# Editing a nanobody against an HPr protein from Labrys

The target is an HPr family phosphocarrier protein from Labrys.

Target sequence: MLDMDRTLTGKALLTNTIGLHARPSVKLTQLAKRFQSTIRLALEESGPWIDAKSPVKVMRARAPKGSMLYFNVSGPDDEAALAAILALIEDKFGEE

The binder is a nanobody, numbered sequentially along its chain.

Starting sequence: EVQLQASGGGLVQPGGSLRLSCAASGIIFSTYATSWYRQAPGKQREVVATIFRRGSTEYQDSVEGRFTISRDMAKNTVYLQMNSLKPEDTAVYFCNAVNVRGDFSIYWGQGTQVTVSS

Here is the predicted structure of the unmutated complex.
Amino acid sequence: MLDMDRTLTGKALLTNTIGLHARPSVKLTQLAKRFQSTIRLALEESGPWIDAKSPVKVMRARAPKGSMLYFNVSGPDDEAALAAILALIEDKFGEE
Amino acid sequence: EVQLQASGGGLVQPGGSLRLSCAASGIIFSTYATSWYRQAPGKQREVVATIFRRGSTEYQDSVEGRFTISRDMAKNTVYLQMNSLKPEDTAVYFCNAVNVRGDFSIYWGQGTQVTVSS
């Protein structure tokens, strides 16, 4: 019963050199759009939360290297969505 | 055609061990992050372990120290070594691959049943 109302949470440290500059932000949003779940991210645990599927909103966060990104995910493929996004960030957006 | 084939499940007593295999055809794992998931009856599918493209690993807290994800690039296969099995590990286990460097293609294997019971 409790699992049906859950928002899945996660976090990842940005370690790529340019952080969430334009190209990493586009890659993040392209991957996020693969999933049916709602995916939100924030630079602080309390928010503000932004739509991880919006390249404009993700770029506007301007998160530098060393930022901790927080994720909230809700939907039928939530675990797969979060795991894929964390894997992209761990791979430094495939750019390093 | 891409296929991930998971195998190695079975019935085992508490404290026992199993090794799951996920063999791929149609892709080569070198550009992929690969994860094992499990789904117990009445529960949502959850990630258990991930091996990242560069070889580092992450585990769900409940399995860390007991499970080991690894891969053999020559056999194009990812493994999950499960030791010290507990009844709460009973689930259908699935492997998954995500192309983190390309088009973000996502592939799932068929499930393999793991049952831990005395």

The site is largely helical, with a hydrophobic patch (target L31, F35, A80, A84, A87 and L88) bordered by acidic E79, E90 and D91. The binder covers the patch mainly with CDR3, while CDR2 faces target E90 and D91. All structures and outcomes here are model predictions, not measurements.

## R53P and D103N

Binder R53, in CDR2, forms a salt bridge with target D91, and D103, in CDR3, grazes target R34. Computed against the starting design, R53P with D103N is flat for binding, so neither is kept. Proline still touches D91 and asparagine still grazes R34. The lost salt bridge may be dispensable because binder R54 and R101 also pair with D91.

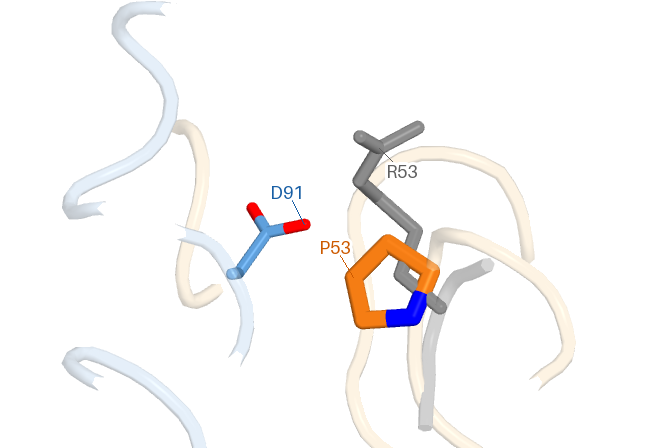
R53P beside target D91, with the old side chain gray, the new one orange and target residues blue. Each close-up shows one of several predicted models, with close polar atoms joined by dashes; the text goes by what most predictions agree on, which may be fewer bonds.

## R101K and F104I

In CDR3, binder R101 pairs with target D91, while F104 rests against target K27, Q30, L31 and L88. The modeled complex suggests that R101K with F104I greatly loosens binding, and both are dropped. The mutant cannot be placed reliably. Lysine offers fewer hydrogen bonds than arginine and isoleucine lacks the broad ring, so either could be responsible.

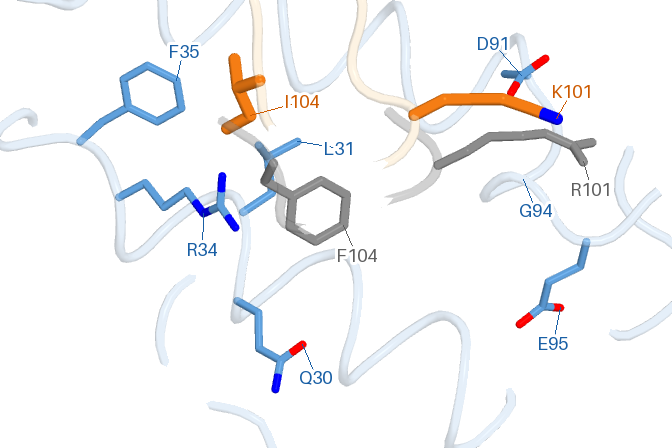
R101K and F104I near target Q30, L31, R34, F35 and D91.

## R53A

This edit alone removes the salt bridge from binder R53 to target D91. R53A within CDR2 is predicted to favor binding, and the mutant becomes the running best. Alanine only brushes D91, so new contacts do not explain the gain. Perhaps it relieves crowding of positive charge near binder R54 and R101.

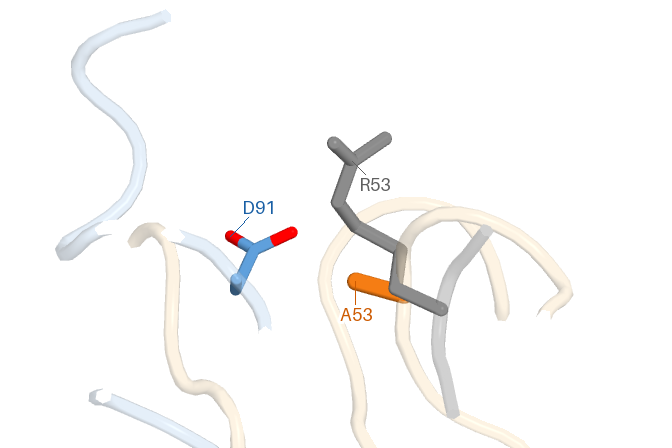
R53A beside target D91.

## S56R and I106P

Binder S56, in CDR2, hydrogen-bonds to target E90, and I106, in CDR3, leans on target R34 and F35. In the S56R and I106P mutant, the predicted interaction is greatly weakened, and neither edit stays. Arginine forms a salt bridge with E90, proline meets target A80, and binder Y37 loses target E79 and A80. Binder R54 also approaches the like-charged target K92. The rearrangement may cost more than the salt bridge earns.

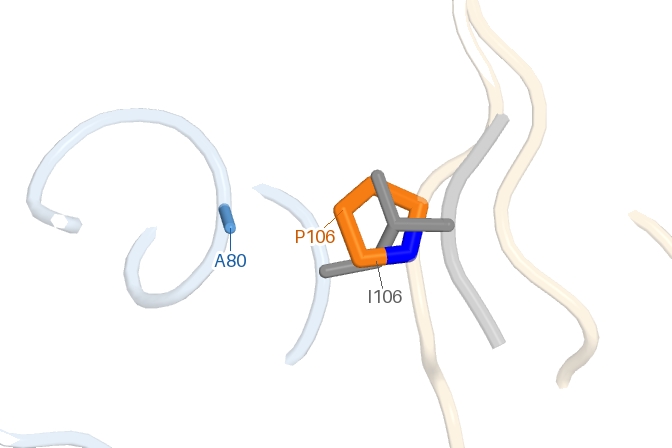
I106P near target A80, with the old binder laid onto the new pose.

## V98F and I106V

Binder V98, in CDR3, sits against target A84, and I106 against target R34 and F35. Computed against the running best, V98F with I106V is negative for binding and is set aside. Phenylalanine reaches target L31, A84 and A87, but valine only skims F35, and binder Y37 and W108 leave target A80. The ring may prop the surfaces apart, or the shortened side chain may be missed.

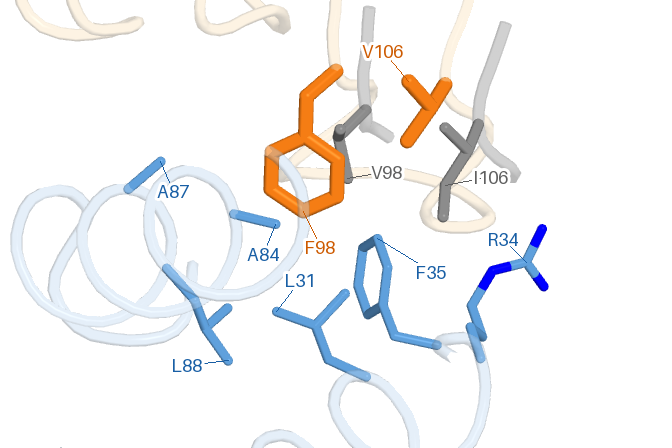
V98F and I106V near target L31, R34, F35, A84 and A87.

## S56R and V98M

These edits replace binder S56, bonded to target E90, and V98, which touches target A84. The modeled complex suggests that the pair loosens binding sharply, so it is discarded. Arginine again pairs with E90 and methionine extends to target L31, while binder V100 loses target L88 and W108 loses target A80. Added bulk may disturb the fit, though neither edit is isolated.

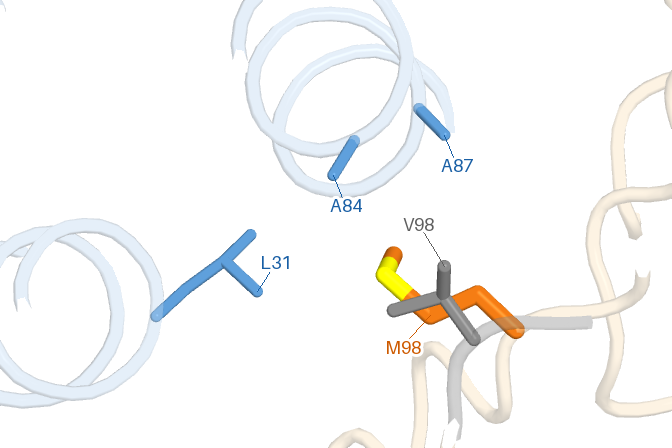
V98M near target L31, A84 and A87.

## F104Y

Binder F104 contacts target K27, Q30, L31 and L88, and its backbone hydrogen-bonds to target R34. F104Y within CDR3 is predicted to disfavor binding, so phenylalanine stays. Tyrosine keeps these contacts except for L88. Its polar hydroxyl probably suits this hydrophobic spot poorly.

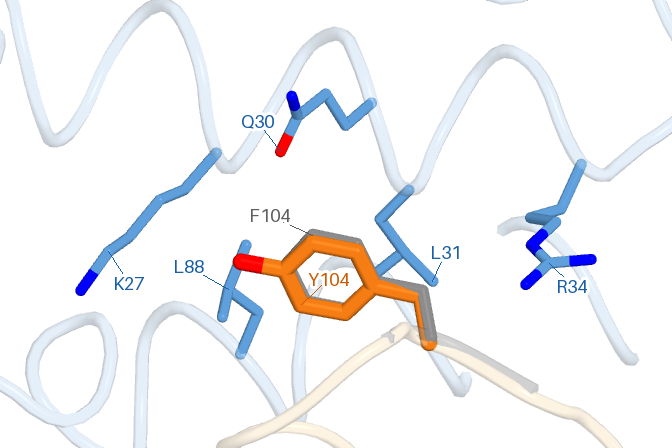
F104Y among target K27, Q30, L31, R34 and L88.

## E58Q and N99T

Neither binder E58, in CDR2, nor N99, in CDR3, holds a steady contact with the target. In the E58Q and N99T mutant, the predicted interaction is strengthened, making it the running best.

Glutamine hydrogen-bonds to the backbone of target K11, while threonine makes no lasting contact. The pose shifts: binder R45 engages target R6 and E79, F52 gains target L86, and V98 leaves target A84. Removing a negative charge near target E90 may help, but the credit belongs to the pair.

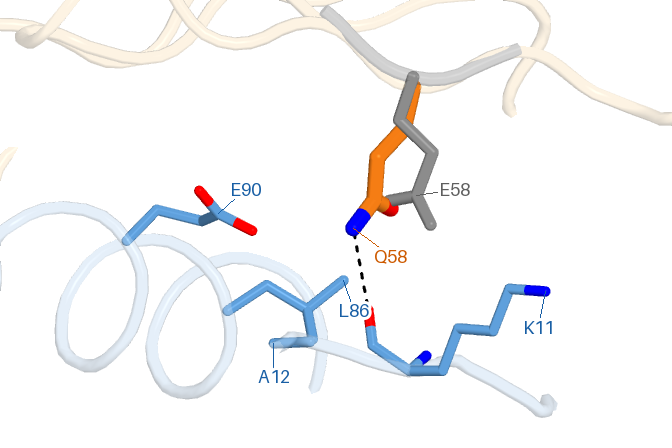
E58Q near target K11, A12, L86 and E90, with the old binder laid onto the new pose.

## R54W and I106A

Binder R54, in CDR2, forms a salt bridge with target D91 and hydrogen-bonds to the backbones of target D91 and E96. Binder I106 now rests on target A80. Computed against the running best, R54W with I106A is strongly negative for binding and is dropped. No dependable pose emerges. Tryptophan cannot reproduce arginine's charged network, a plausible cause, although alanine also removes hydrophobic surface.

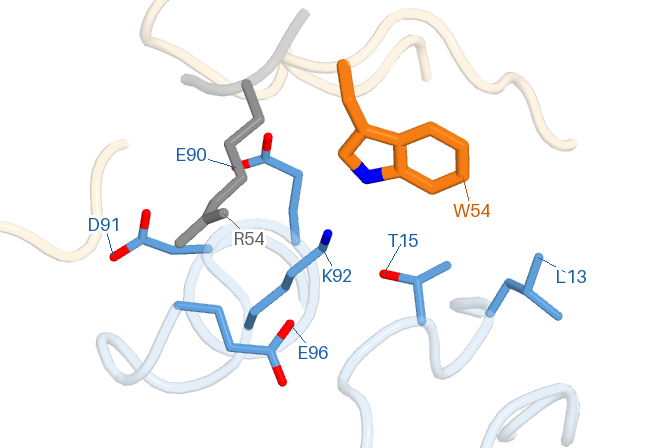
R54W near target E90, D91, K92 and E96.

## S56Q and F104Y

Binder S56 still hydrogen-bonds to target E90, while F104 now lies against target F35 and A84. The modeled complex suggests that S56Q with F104Y greatly loosens binding, and neither is kept. Tyrosine retains the ring's contacts, but glutamine only brushes E90. The lost hydrogen bond may add to a penalty for the hydroxyl.

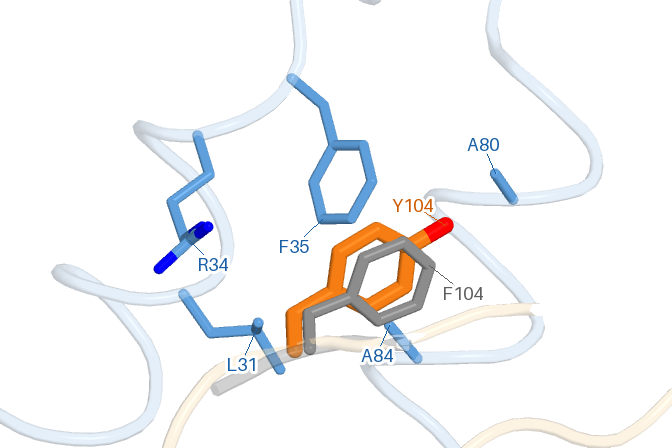
F104Y near target L31, R34, F35, A80 and A84.

## V98P and D103E

Binder V98 now touches target A83, and D103 forms a salt bridge with target R34. V98P with D103E, both within CDR3, is predicted to disfavor binding heavily, so the running best stands. The mutant's placement is uncertain. Proline could distort the loop's base, or the longer glutamate could misalign the salt bridge.

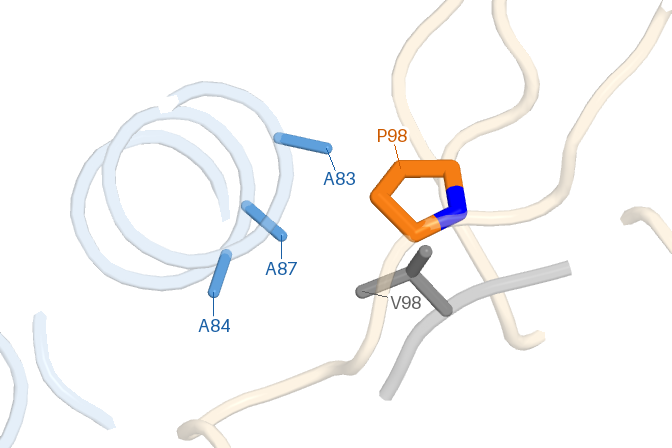
V98P near target A83, A84 and A87.

## A53I and S105T

Binder A53 grazes target D91, and S105, in CDR3, has no steady partner. In the A53I and S105T mutant, the predicted interaction is preserved, and the running best is unchanged. Isoleucine lies more fully against D91, threonine stays free, and binder Q44 bonds to the backbone of target D3. Hydrophobic contact with a charged residue probably earns little.

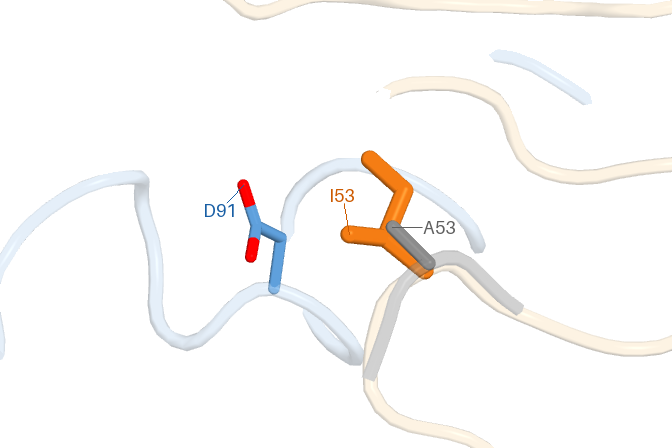
A53I beside target D91.

## I28T

Binder I28, in CDR1, makes no steady target contact. Computed against the running best, I28T is flat for binding and is not adopted. Threonine finds no partner either, as fits a position outside the interface.

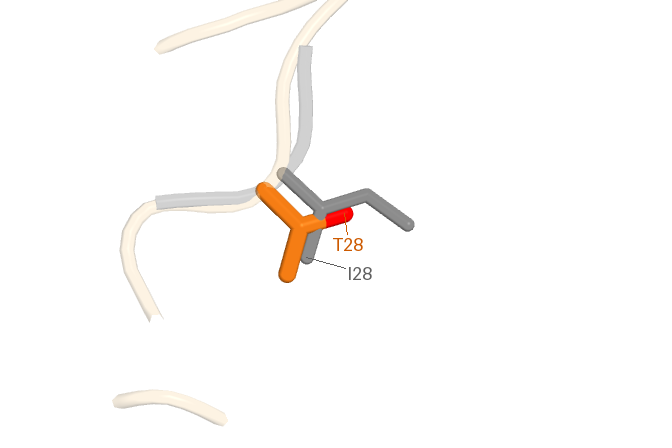
I28T, with no target residue close enough to draw.

## G102D

Binder G102, in CDR3, has no lasting contact with the target. The modeled complex suggests that G102D loosens binding severely, so glycine stays. Aspartate gains no partner, and binder V100 loses target A87. Glycine permits backbone angles that other residues resist, so it may shape the loop for its neighbors.

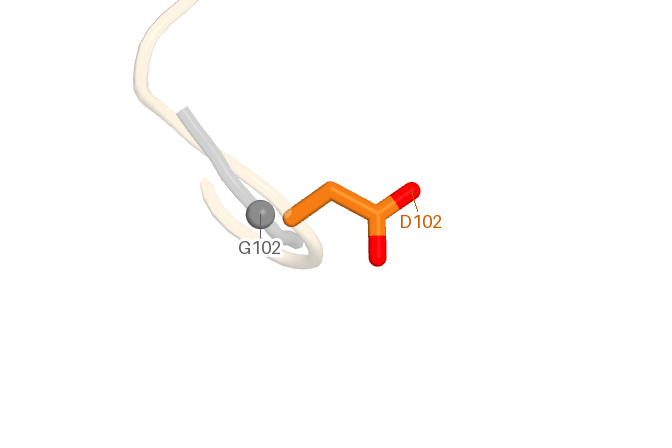
G102D, with no target residue near enough to show.

## F29L and I106E

Binder F29, in CDR1, has no steady target contact, while I106 rests on target A80. F29L with I106E is predicted to favor binding, and this mutant becomes the running best. Leucine remains uninvolved and glutamate only skims A80, which binder F104 now reaches. The ring may settle better on the patch, but the contacts do not reveal which edit helps.

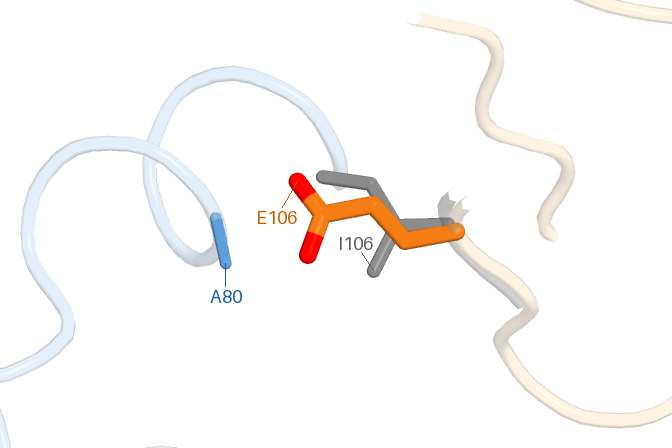
I106E beside target A80.

## R54K

Binder R54 pairs with target D91 and bonds to the backbones of target D91 and E96, close to target K92. In the R54K mutant, the predicted interaction is greatly weakened, so arginine stays. The complex has no reliable pose. Because lysine keeps the charge, arginine's reach and its flat, multiply hydrogen-bonding tip are probably what matter.

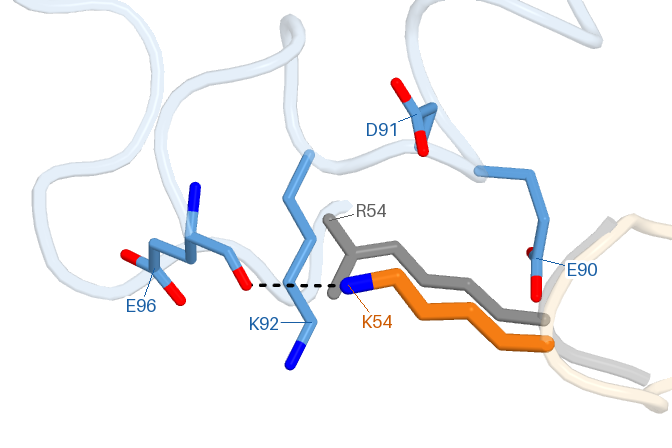
R54K near target E90, D91, K92 and E96.

## R54V and F104Y

These edits replace binder R54, tied to target D91 and E96, and F104, which covers target F35, A80 and A84. Computed against the running best, the pair is strongly negative for binding and is discarded. Valine only grazes target E90 and D91, tyrosine loses A80, and binder D103 loses its salt bridge to target R34. Both the polar anchor and the hydrophobic fit appear to suffer.

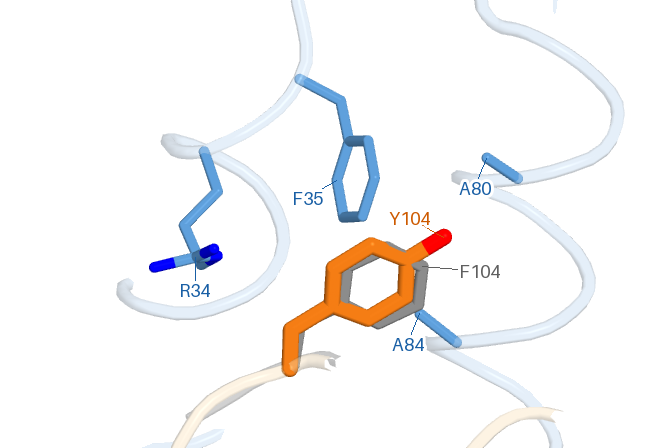
F104Y near target R34, F35, A80 and A84.

## Q58W

Binder Q58 hydrogen-bonds to the backbone of target K11. The modeled complex suggests that Q58W greatly loosens binding, so glutamine remains. Tryptophan makes no steady contact. Like the original glutamate, it lacks that hydrogen bond, which suggests that a slim, neutral amide suits this spot.

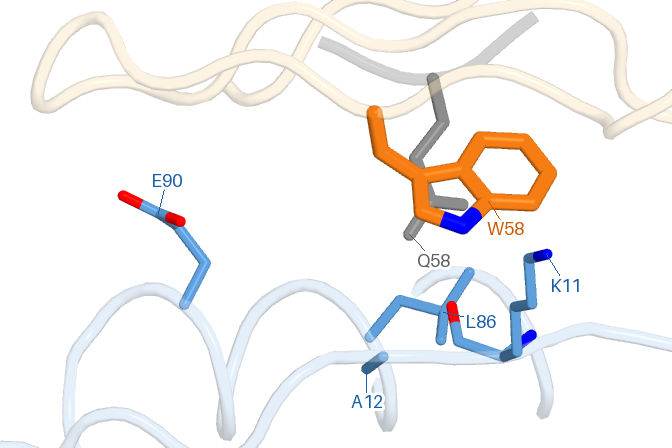
Q58W near target K11, A12, L86 and E90.

## F52L

Binder F52, in CDR2, lies across target L86, A87 and E90. F52L is predicted to disfavor binding strongly and is not kept. The mutant cannot be positioned with confidence. Leucine is also hydrophobic, so the ring's broad, flat face is probably what this stretch of helix needs.

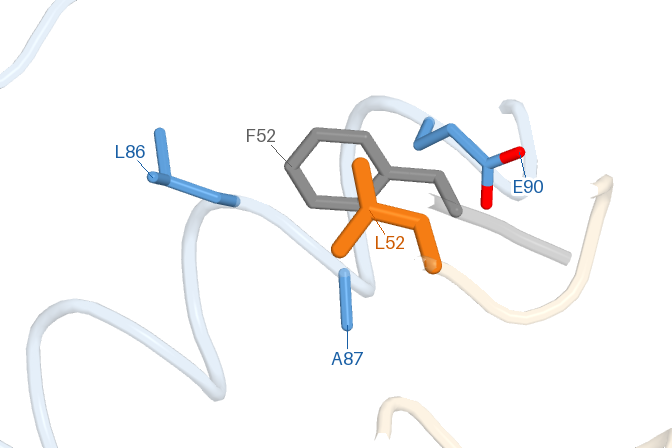
F52L near target L86, A87 and E90.

## What this target wants

The best design carries F29L, R53A, E58Q, N99T and I106E. It is predicted to bind far better than the start, with a confidently modeled interface.

Final sequence: EVQLQASGGGLVQPGGSLRLSCAASGIILSTYATSWYRQAPGKQREVVATIFARGSTQYQDSVEGRFTISRDMAKNTVYLQMNSLKPEDTAVYFCNAVTVRGDFSEYWGQGTQVTVSS

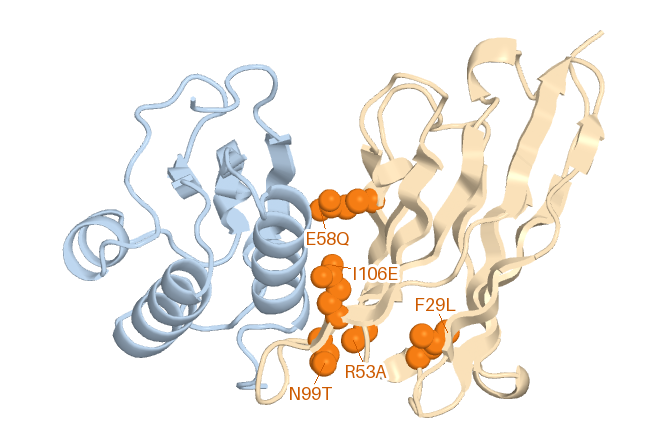
The final complex, with the target pale blue, the binder pale orange and side chains that differ from the start as orange spheres.

The predictions favor phenylalanine at binder 52, against target L86 and A87, and at binder 104, against target F35, A80 and A84. The best design fills out this hydrophobic contact with compact valines at binder 98 and 100.

Around the patch, they favor precise polar contacts, most clearly arginine at binder 54 for target D91 and E96, and glutamine at binder 58 for the target K11 backbone. Binder S56, R101 and D103 pair with target E90, D91 and R34 respectively, though they were changed only alongside other edits. Framework R45 adds a salt bridge to target E79.

The predictions also favor keeping glycine at binder 102 and using alanine rather than arginine at 53. They argue against even conservative swaps at binder 52, 54 and 104, against tryptophan at 58 and, less certainly, against larger side chains at 56 and 98. On this target, an extra salt bridge or a wider contact is no guarantee of better predicted binding.